# An antibody on the helices, strands and loops of a DUF493 protein

The binder, an antibody Fv, covered a varied surface on a DUF493 domain-containing protein from Cytophagales: a pair of helices, exposed strands with their connecting loop, and the C-terminal tail. All structures and binding outcomes here were computed, and none was measured experimentally.

Target sequence: MKEKFNEAAFKERLEAQTSFPTLYPFKFIVPKKSLAELKALFPNRQLVFKDSSKGNYTSVSFQLMVPNSERILEVYRKAATVEGLIAL

Starting design: VH: EVQLQQSGPGLVKPSQTLSLTCAISGDSVSSDTSIWNWIRQSPSRGLEWLGRTRVGPFIRNDYAVSVKSRITINPDTSKNQFSLQLNSVTPEDTAVYYCARQLIELDEDGFFFILDVWGQGTMVTVSS VL: QAVVTQPASVSGSPGQSITISCTGTSSDEDISDDISWYQQHPGKAPKLIIYEVSNRPSGISYRFSGSKSGNTASLTISGLQAEDEANYYCSSNAYPISFGGGTKVTVL

A model of the two together, with the target as the first chain:
């Protein structure tokens, strides 16, 4: 049985590469129709938006001071629920 | 130079699973700027996007509504390839199947997507 | 239901210019600039010839040009040659990707 990438593998790589606490940069690309959904997940963040060159997509960025890798995983789990989202 | 090489059987019986593989050379299935797609083509429906996979912080898959209940796309980083499985096929699934790379291009003015490299195609006939 | 429509066929004589249209089907909004064009010869995979309305990938002849006005994108083939006889597809959106029905170009 082939196992897909999972949170444990990502967490292991993250902890190998990162000293905590750290200021972690999040960047997502979403279809404009999904932007409201993404905003609703992070209502108290200073989100930075940049539209695609010609209009149907928006990149959304913010930084978060995180105490450990689990906090990063929580953000990615929330973001993964958004239709059409690409995590960078 | 990026190339996509497809493999898999060309004849599948109704109710069985269609399985295809797309091998990648010149790029990595886990590239930060690449999204890997399956698209099929039939006389009755023309070109039809089926779904995509991306290996980012985690694997994300997105599927067309028309096949969402039957489709699975899996990347394989060890073999540098990605696969398509379509369950419970009927003759309506008869088509030429293509894999294709969608590149995310980032520049100073923004970003955009380019569906720039296609596999050679695999004719799949669903028949008893 | 198609997001964009194309004419079924377009023809021209060698040396002439032809134009293929790709028109949005929504009455509420125009198509975006996520427009690409593909050339497909019989038995071959589609080949990208134009992306983002008007950009040519490396290796694509300058005879191919793209434009967009309002709800219609256009592919123009100038200096028509026998090898240009093929099917041409437009696509819209990066997700989900939507293809037009295709246009058969005949060189007379």
């Amino acid at each position: 049985m082939k196992e897909k990438f999972n949170e444990a593998a990502f967490k292991e790589r993250l902890e190998a590469q990162t000293s905590f606490p750290t200021l972690y940069p999040f960047k997502f690309i979403v279809p404009k129709k999904s932007l409201a959904e993404l905003k609703a997940l992070f209502p108290n963040r200073q989100l930075v938006f940049k539209d695609s060159s010609k209009g149907n997509y928006t990149s959304v960025s913010f930084q978060l001071m995180v105490p450990n890798s689990e906090r990063i995983l929580e953000v990615y789990r929330k973001a993964a629920t958004v239709e059409g989202l690409i995590a960078l | 130079e990026v190339q996509l090489q497809q493999s898999g059987p060309g004849l599948v019986k109704p109710s069985q699973t269609l399985s295809l593989t797309c091998a990648i050379s010149g790029d990595s299935v886990s590239s930060d700027t690449s999204i890997w797609n399956w698209i099929r083509q039939s006389p009755s429906r023309g070109l039809e996007w089926l779904g995509r996979t991306r290996v980012g912080p985690f694997i994300r898959n997105d599927y067309a509504v028309s096949v969402k209940s039957r489709i699975t796309i899996n990347p394989d980083t060890s073999k540098n390839q990605f696969s398509l499985q379509l369950n419970s096929v009927t003759p309506e699934d008869t088509a030429v199947y293509y894999c294709a790379r969608q590149l995310i291009e980032l520049d100073e003015d923004g970003f955009f997507f380019i569906l720039d490299v296609w596999g050679q195609g695999t004719m799949v006939t669903v028949s008893s | 239901q198609a997001v964009v429509t194309q004419p079924a066929s377009v023809s021209g004589s060698p040396g002439q210019s032809i134009t293929i249209s790709c028109t949005g089907t929504s009455s509420d909004e125009d198509i975006s600039d996520d427009i690409s064009w593909y050339q497909q010869h019989p038995g071959k995979a589609p080949k990208l010839i134009i992306y983002e309305v008007s950009n040519r990938p490396s290796g694509i002849s300058y005879r191919f040009s793209g434009s967009k006005s309002g709800n219609t994108a256009s592919l123009t083939i100038s200096g028509l040659q026998a090898e240009d006889e093929a099917n041409y597809y437009c696509s819209s959106n990066a997700y989900p990707i939507s293809f037009g029905g295709g246009t058969k170009v005949t060189v007379l």

H: and L: mark the binder's heavy and light chains, and unprefixed residues belong to the target. Numbering is sequential along each chain. Each candidate was built on the running best and compared with it.

## The helices and the strand surface

The first candidate was H:Arg52→Thr + H:Phe58→Ile + H:Phe112→Met. The arginine had hydrogen-bonded to the Gly84 backbone, H:Phe58 had rested on Tyr76 and Ala80, and H:Phe112 had grazed Ser53. According to the model, the combination likely weakened binding. The isoleucine still reached the helix, but threonine and methionine found no steady partner. Threonine was probably too short to reach Gly84.

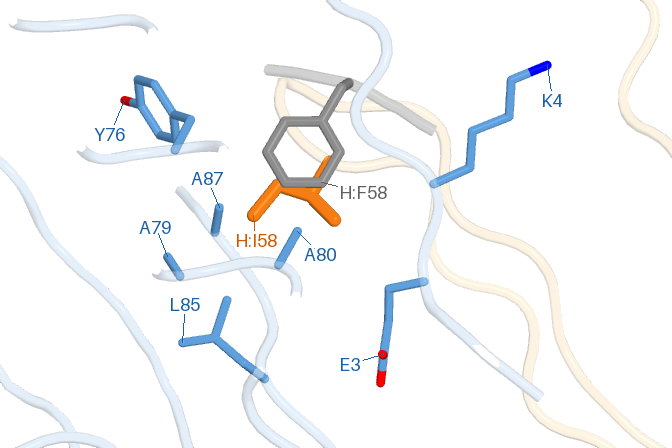
H:Phe58→Ile near Tyr76 and Ala80, with the old side chain gray, the new one orange and target residues blue. Dashes in these pictures mark polar contacts in a single prediction; some don't hold up in repeat predictions, and the text doesn't count them.

Next came H:Asp109→Glu + H:Phe111→Tyr + L:Pro96→Asn. H:Phe111 had nestled among Ile29, Asp51, Ser52 and Tyr57 through Ser59, while the aspartate and proline had brushed Lys50 and Lys33, respectively. Against the running best, the prediction was far worse. No reliable pose emerged. Tyrosine's hydroxyl may have crowded a snug site, though nothing isolated that effect.

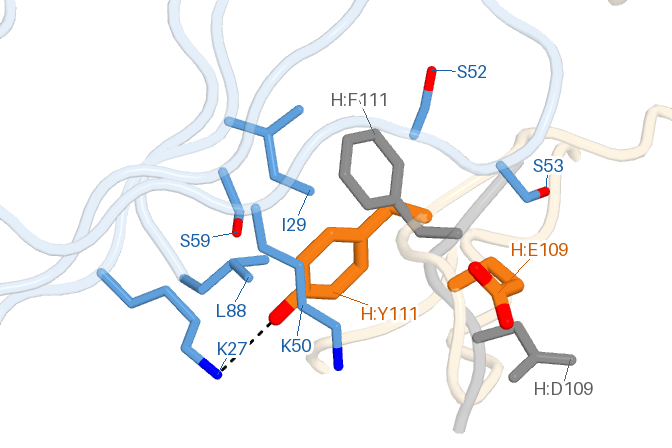
H:Phe111→Tyr + H:Asp109→Glu near Ile29, Lys50 and Ser59.

In H:Ile59→Gln + H:Phe113→Ile, the outgoing isoleucine had skimmed Lys4, and the phenylalanine had touched Tyr57 and Ile86. Swapped in, the pair boosted predicted binding and became the running best. The pose shifted: H:Gln59 hydrogen-bonded to the Leu85 backbone, H:Ile113 kept only Tyr57, and H:Phe58 traded Ala80 for Glu7 and Leu73. The new amide bond or the reseated ring could have helped.

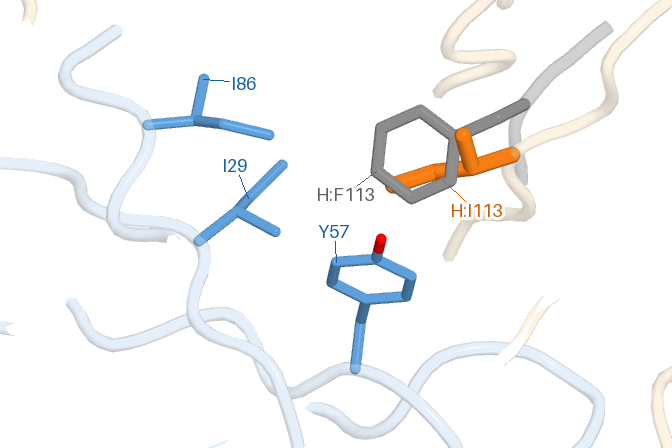
H:Phe113→Ile beside Ile29, Tyr57 and Ile86.

## The tail and its neighbors

H:Arg52→Phe + H:Arg54→Val + L:Tyr95→Lys changed residues lining the tail. H:Arg52 had bonded to Tyr57 and the Gly84 backbone, H:Arg54 to the Ala87 backbone, and the tyrosine to Glu83 while lying against Pro31, Lys33 and Gly84. The computed call was far worse. The model could not place the binder with confidence, plausibly because neither phenylalanine nor valine could offer the tail a side-chain hydrogen bond.

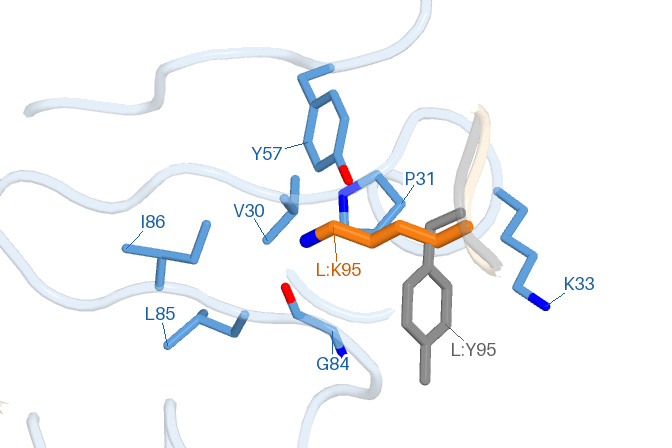
L:Tyr95→Lys, laid onto the earlier pose, near Pro31, Lys33 and Gly84.

The following candidate was H:Pro57→Glu + H:Phe58→Tyr + L:Tyr95→Phe. The proline had sat on Phe10, Tyr76 and Ala87, H:Phe58 had spanned both helices, and L:Tyr95 had bonded to Glu83. From what the model said, binding likely fell sharply. Glutamate formed a salt bridge with Arg13 but left Tyr76 and Ala87, H:Tyr58 missed Glu7, Leu73 and Arg77, and the Glu83 bond vanished. Added polarity apparently suited this largely hydrophobic patch poorly.

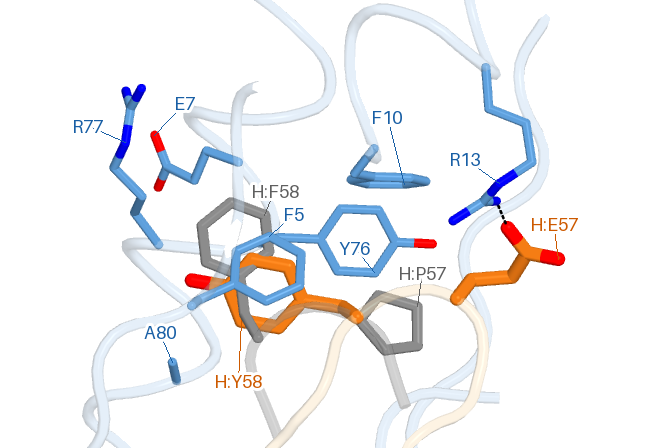
H:Phe58→Tyr + H:Pro57→Glu beside Phe10, Arg13 and Tyr76.

## The light-chain edge

With L:Asp33→Asn + L:Ala94→Arg, the original aspartate had leaned on Lys54 and the alanine had just reached Asn56. The candidate was predicted to be far worse than the running best. Asparagine stayed on Lys54 and arginine packed against Asn56, but H:Gln59 lost its Leu85 bond. Removing a negative charge and adding a positive one near a target lysine may have been unfavorable.

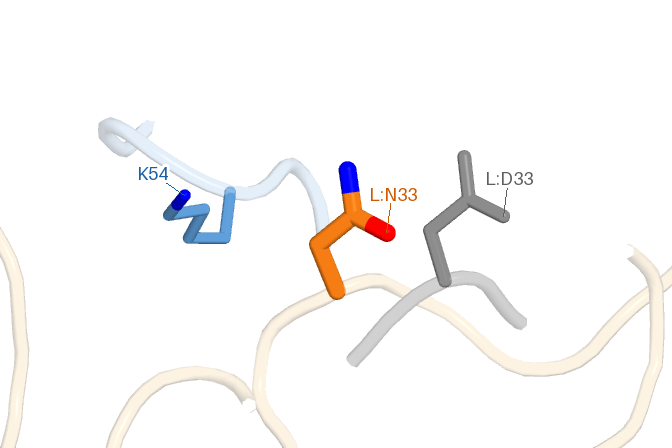
L:Asp33→Asn next to Lys54.

## CDR-H2 from helix to tail

H:Pro57→His + H:Phe58→Lys + L:Pro96→Leu replaced the pair covering Phe10 and Tyr76, along with a proline at the fringe of Lys33. Introduced into the running best, these changes severely impaired predicted binding. No dependable pose remained to inspect, though a charged lysine seemed a poor substitute for a ring among hydrophobic neighbors.

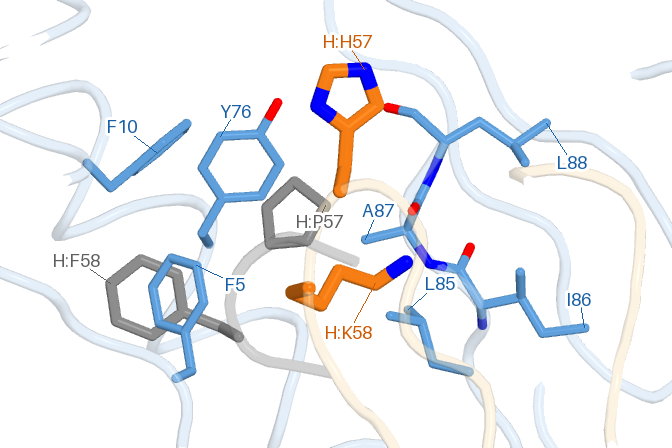
H:Phe58→Lys + H:Pro57→His, laid onto the earlier pose, near Phe10 and Tyr76.

Then came H:Ile35→Leu + H:Arg52→Phe + H:Pro57→Ser. The isoleucine had touched Ile86, the arginine had bonded to Tyr57 and Gly84, and the proline had covered Phe10, Tyr76 and Ala87. The model's verdict was far worse. In a shifted pose, leucine held Ile86, but phenylalanine and serine made only glancing contacts, and H:Phe58 slipped off Glu7, Leu73 and Arg77. Lost hydrogen bonds and looser helix packing probably both mattered.

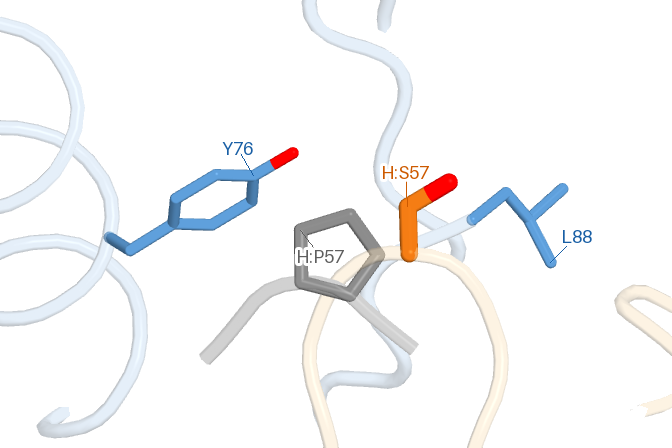
H:Pro57→Ser near Tyr76 and Leu88, with the old binder laid onto the new pose.

For H:Arg54→Lys + H:Leu106→Thr + H:Asp107→Ile, the arginine had lain on Ile86 and bonded to Ala87, the leucine had brushed Ile29 and Leu88, and the aspartate had lacked a steady partner. The model indicated that binding likely improved, making this the running best. Lysine kept Ile86 without the Ala87 bond, threonine made no lasting contact, and isoleucine grazed Ser53. Nearby, H:Ile104 moved from Ile86 to Ile29. These contacts did not clearly explain the gain.

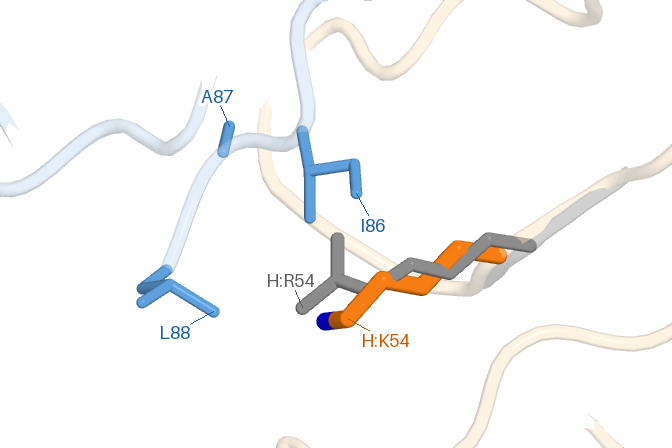
H:Arg54→Lys beside Ile86, Ala87 and Leu88.

H:Gly56→Ile + H:Pro57→Leu + H:Ile104→Leu followed. The glycine had been just within reach of Phe5, the proline on Phe10 and Tyr76, and the isoleucine on Ile29. Relative to the running best, the computed result was far worse. H:Ile56 reached Ala87 and H:Leu104 kept Ile29, but H:Leu57 lost Tyr76, and H:Gln59's bonds to the tail disappeared. Glycine and proline may have maintained a loop shape that bulkier residues disturbed.

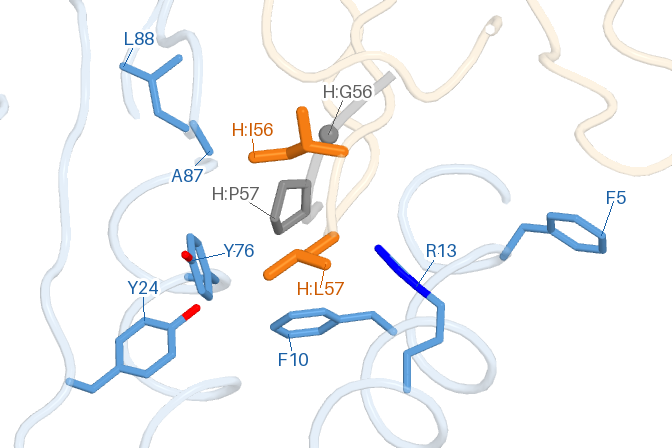
H:Pro57→Leu + H:Gly56→Ile near Phe10, Tyr76 and Ala87.

## Aromatic contacts on strands and helices

In H:Glu108→Phe + H:Phe111→His, the glutamate had made no stable contact, whereas H:Phe111 had filled its site by Ile29 and paired with the Ser53 backbone. Once swapped in, the replacements reduced predicted binding. H:Phe108 found no partner either, and histidine retained only Ile29 and Ser59, suggesting that a smaller, more polar ring fitted less well.

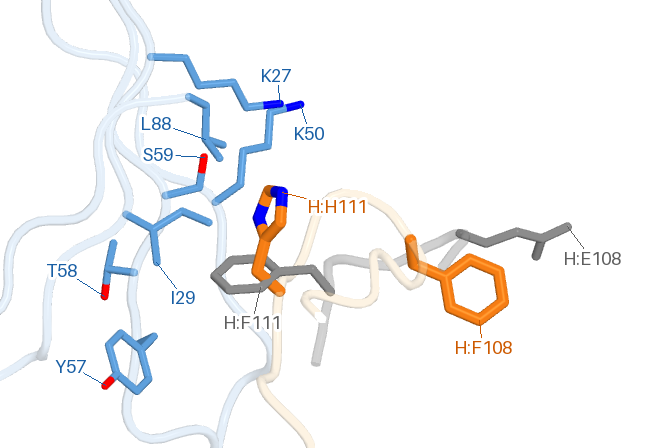
H:Phe111→His + H:Glu108→Phe near Ile29, Tyr57 and Ser59.

The next candidate was H:Phe58→Val + L:Ala94→Tyr + L:Tyr95→Met. The phenylalanine had bridged the helices, the alanine had skimmed Asn56, and the tyrosine had covered Pro31, Lys33, Glu83 and Gly84. The predicted call was far worse. Valine reached only Phe10 and Tyr76, and methionine only Gly84. L:Tyr94 took over Pro31 and Lys33, apparently too little to offset the lost rings and H:Arg52's broken hydrogen bonds.

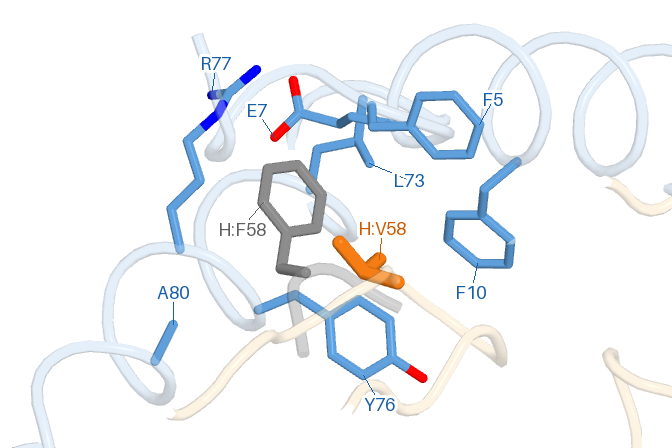
H:Phe58→Val beside Phe10, Leu73 and Tyr76.

H:Phe58→Ser + H:Phe111→Arg + H:Phe112→Leu exchanged the rings on the helices and strands, plus one grazing Ser53. Going by the model, binding likely dropped steeply. The pose moved, leaving serine on Tyr76 alone, arginine on Ile29 alone and leucine without a steady contact. Neither polar side chain seemed able to replace a broad, flat ring.

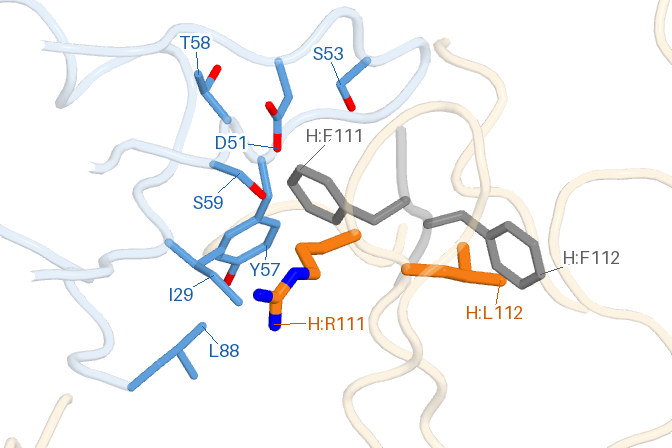
H:Phe111→Arg + H:Phe112→Leu near Ile29, Ser53 and Tyr57.

## Around Ala80 and Ile86

With H:Ile35→Leu + H:Arg60→Ile + L:Asp34→Ser, the old isoleucine had touched Ile86, the arginine had bonded to the Ala80 and Thr81 backbones, and the aspartate had contacted Lys54 and bonded to Asn56. The prediction was better than the running best, which this candidate replaced. Leucine kept Ile86, serine kept Lys54, and H:Ile60 settled on Ala80. H:Lys54 bonded to Ala87, while H:Arg52 and H:Pro57 gained Ile86 and Leu88, respectively. Closer packing along the tail may have outweighed the hydrogen bonds lost.

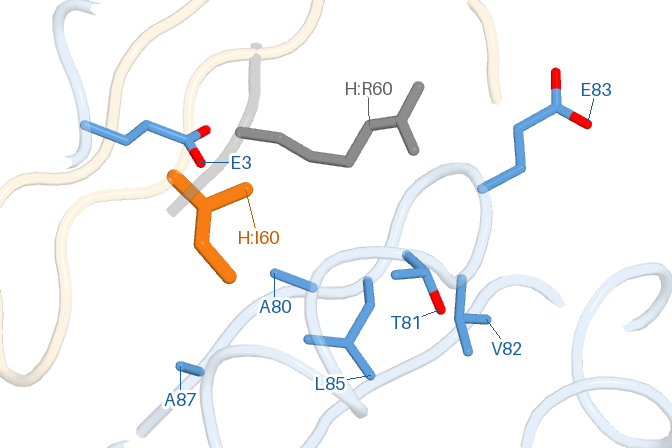
H:Arg60→Ile beside Ala80, Thr81 and Leu85.

In H:Leu35→Ala + H:Ile104→Arg + H:Phe112→Tyr, the leucine had rested on Ile86, the isoleucine on Ile29, and the phenylalanine lightly on Ser53. Placed in the running best, the set greatly weakened predicted binding. Alanine lost Ile86, arginine lay against Ile29 and Leu88, and tyrosine still only brushed Ser53. A gap beside Ile86 and a charge among hydrophobic residues were both plausible causes.

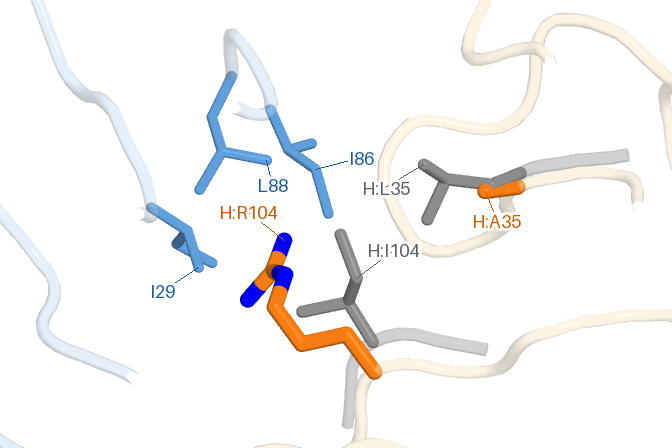
H:Ile104→Arg + H:Leu35→Ala near Ile29, Ile86 and Leu88.

## The whole interface

The best design overall carried H:Ile35→Leu + H:Arg54→Lys + H:Ile59→Gln + H:Arg60→Ile + H:Leu106→Thr + H:Asp107→Ile + H:Phe113→Ile + L:Asp34→Ser. It was predicted to bind far better than the start, with a confidently modelled interface.

Final design: VH: EVQLQQSGPGLVKPSQTLSLTCAISGDSVSSDTSLWNWIRQSPSRGLEWLGRTKVGPFQINDYAVSVKSRITINPDTSKNQFSLQLNSVTPEDTAVYYCARQLIETIEDGFFIILDVWGQGTMVTVSS VL: QAVVTQPASVSGSPGQSITISCTGTSSDEDISDSISWYQQHPGKAPKLIIYEVSNRPSGISYRFSGSKSGNTASLTISGLQAEDEANYYCSSNAYPISFGGGTKVTVL

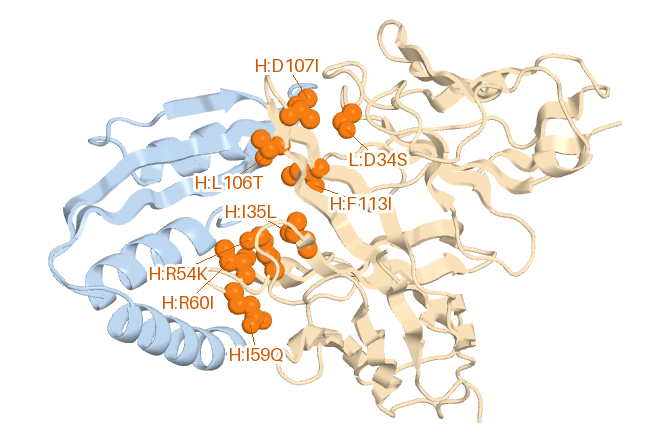
The final complex, with the target pale blue, the binder pale orange and side chains that differ from the start as orange spheres.

Replacements always came in groups, so individual preferences remained inferences. The predictions favored H:Pro57 and H:Phe58 against the helices at Phe10 and Tyr76, H:Phe111 on the strands by Ile29 and Tyr57, and L:Tyr95 over Pro31 and Gly84. Along the tail, they favored long hydrogen-bond donors, H:Arg52 and H:Lys54, facing the Gly84 and Ala87 backbones. Aliphatic side chains suited the surrounding sites: H:Leu35 on Ile86, H:Ile60 on Ala80, H:Ile104 on Ile29 and H:Ile113 on Tyr57.

The predictions argued against shrinking the central rings or making them more polar, replacing H:Pro57 or H:Arg52, putting charge on the hydrophobic patches, and making the light chain more positive near the target's Lys54.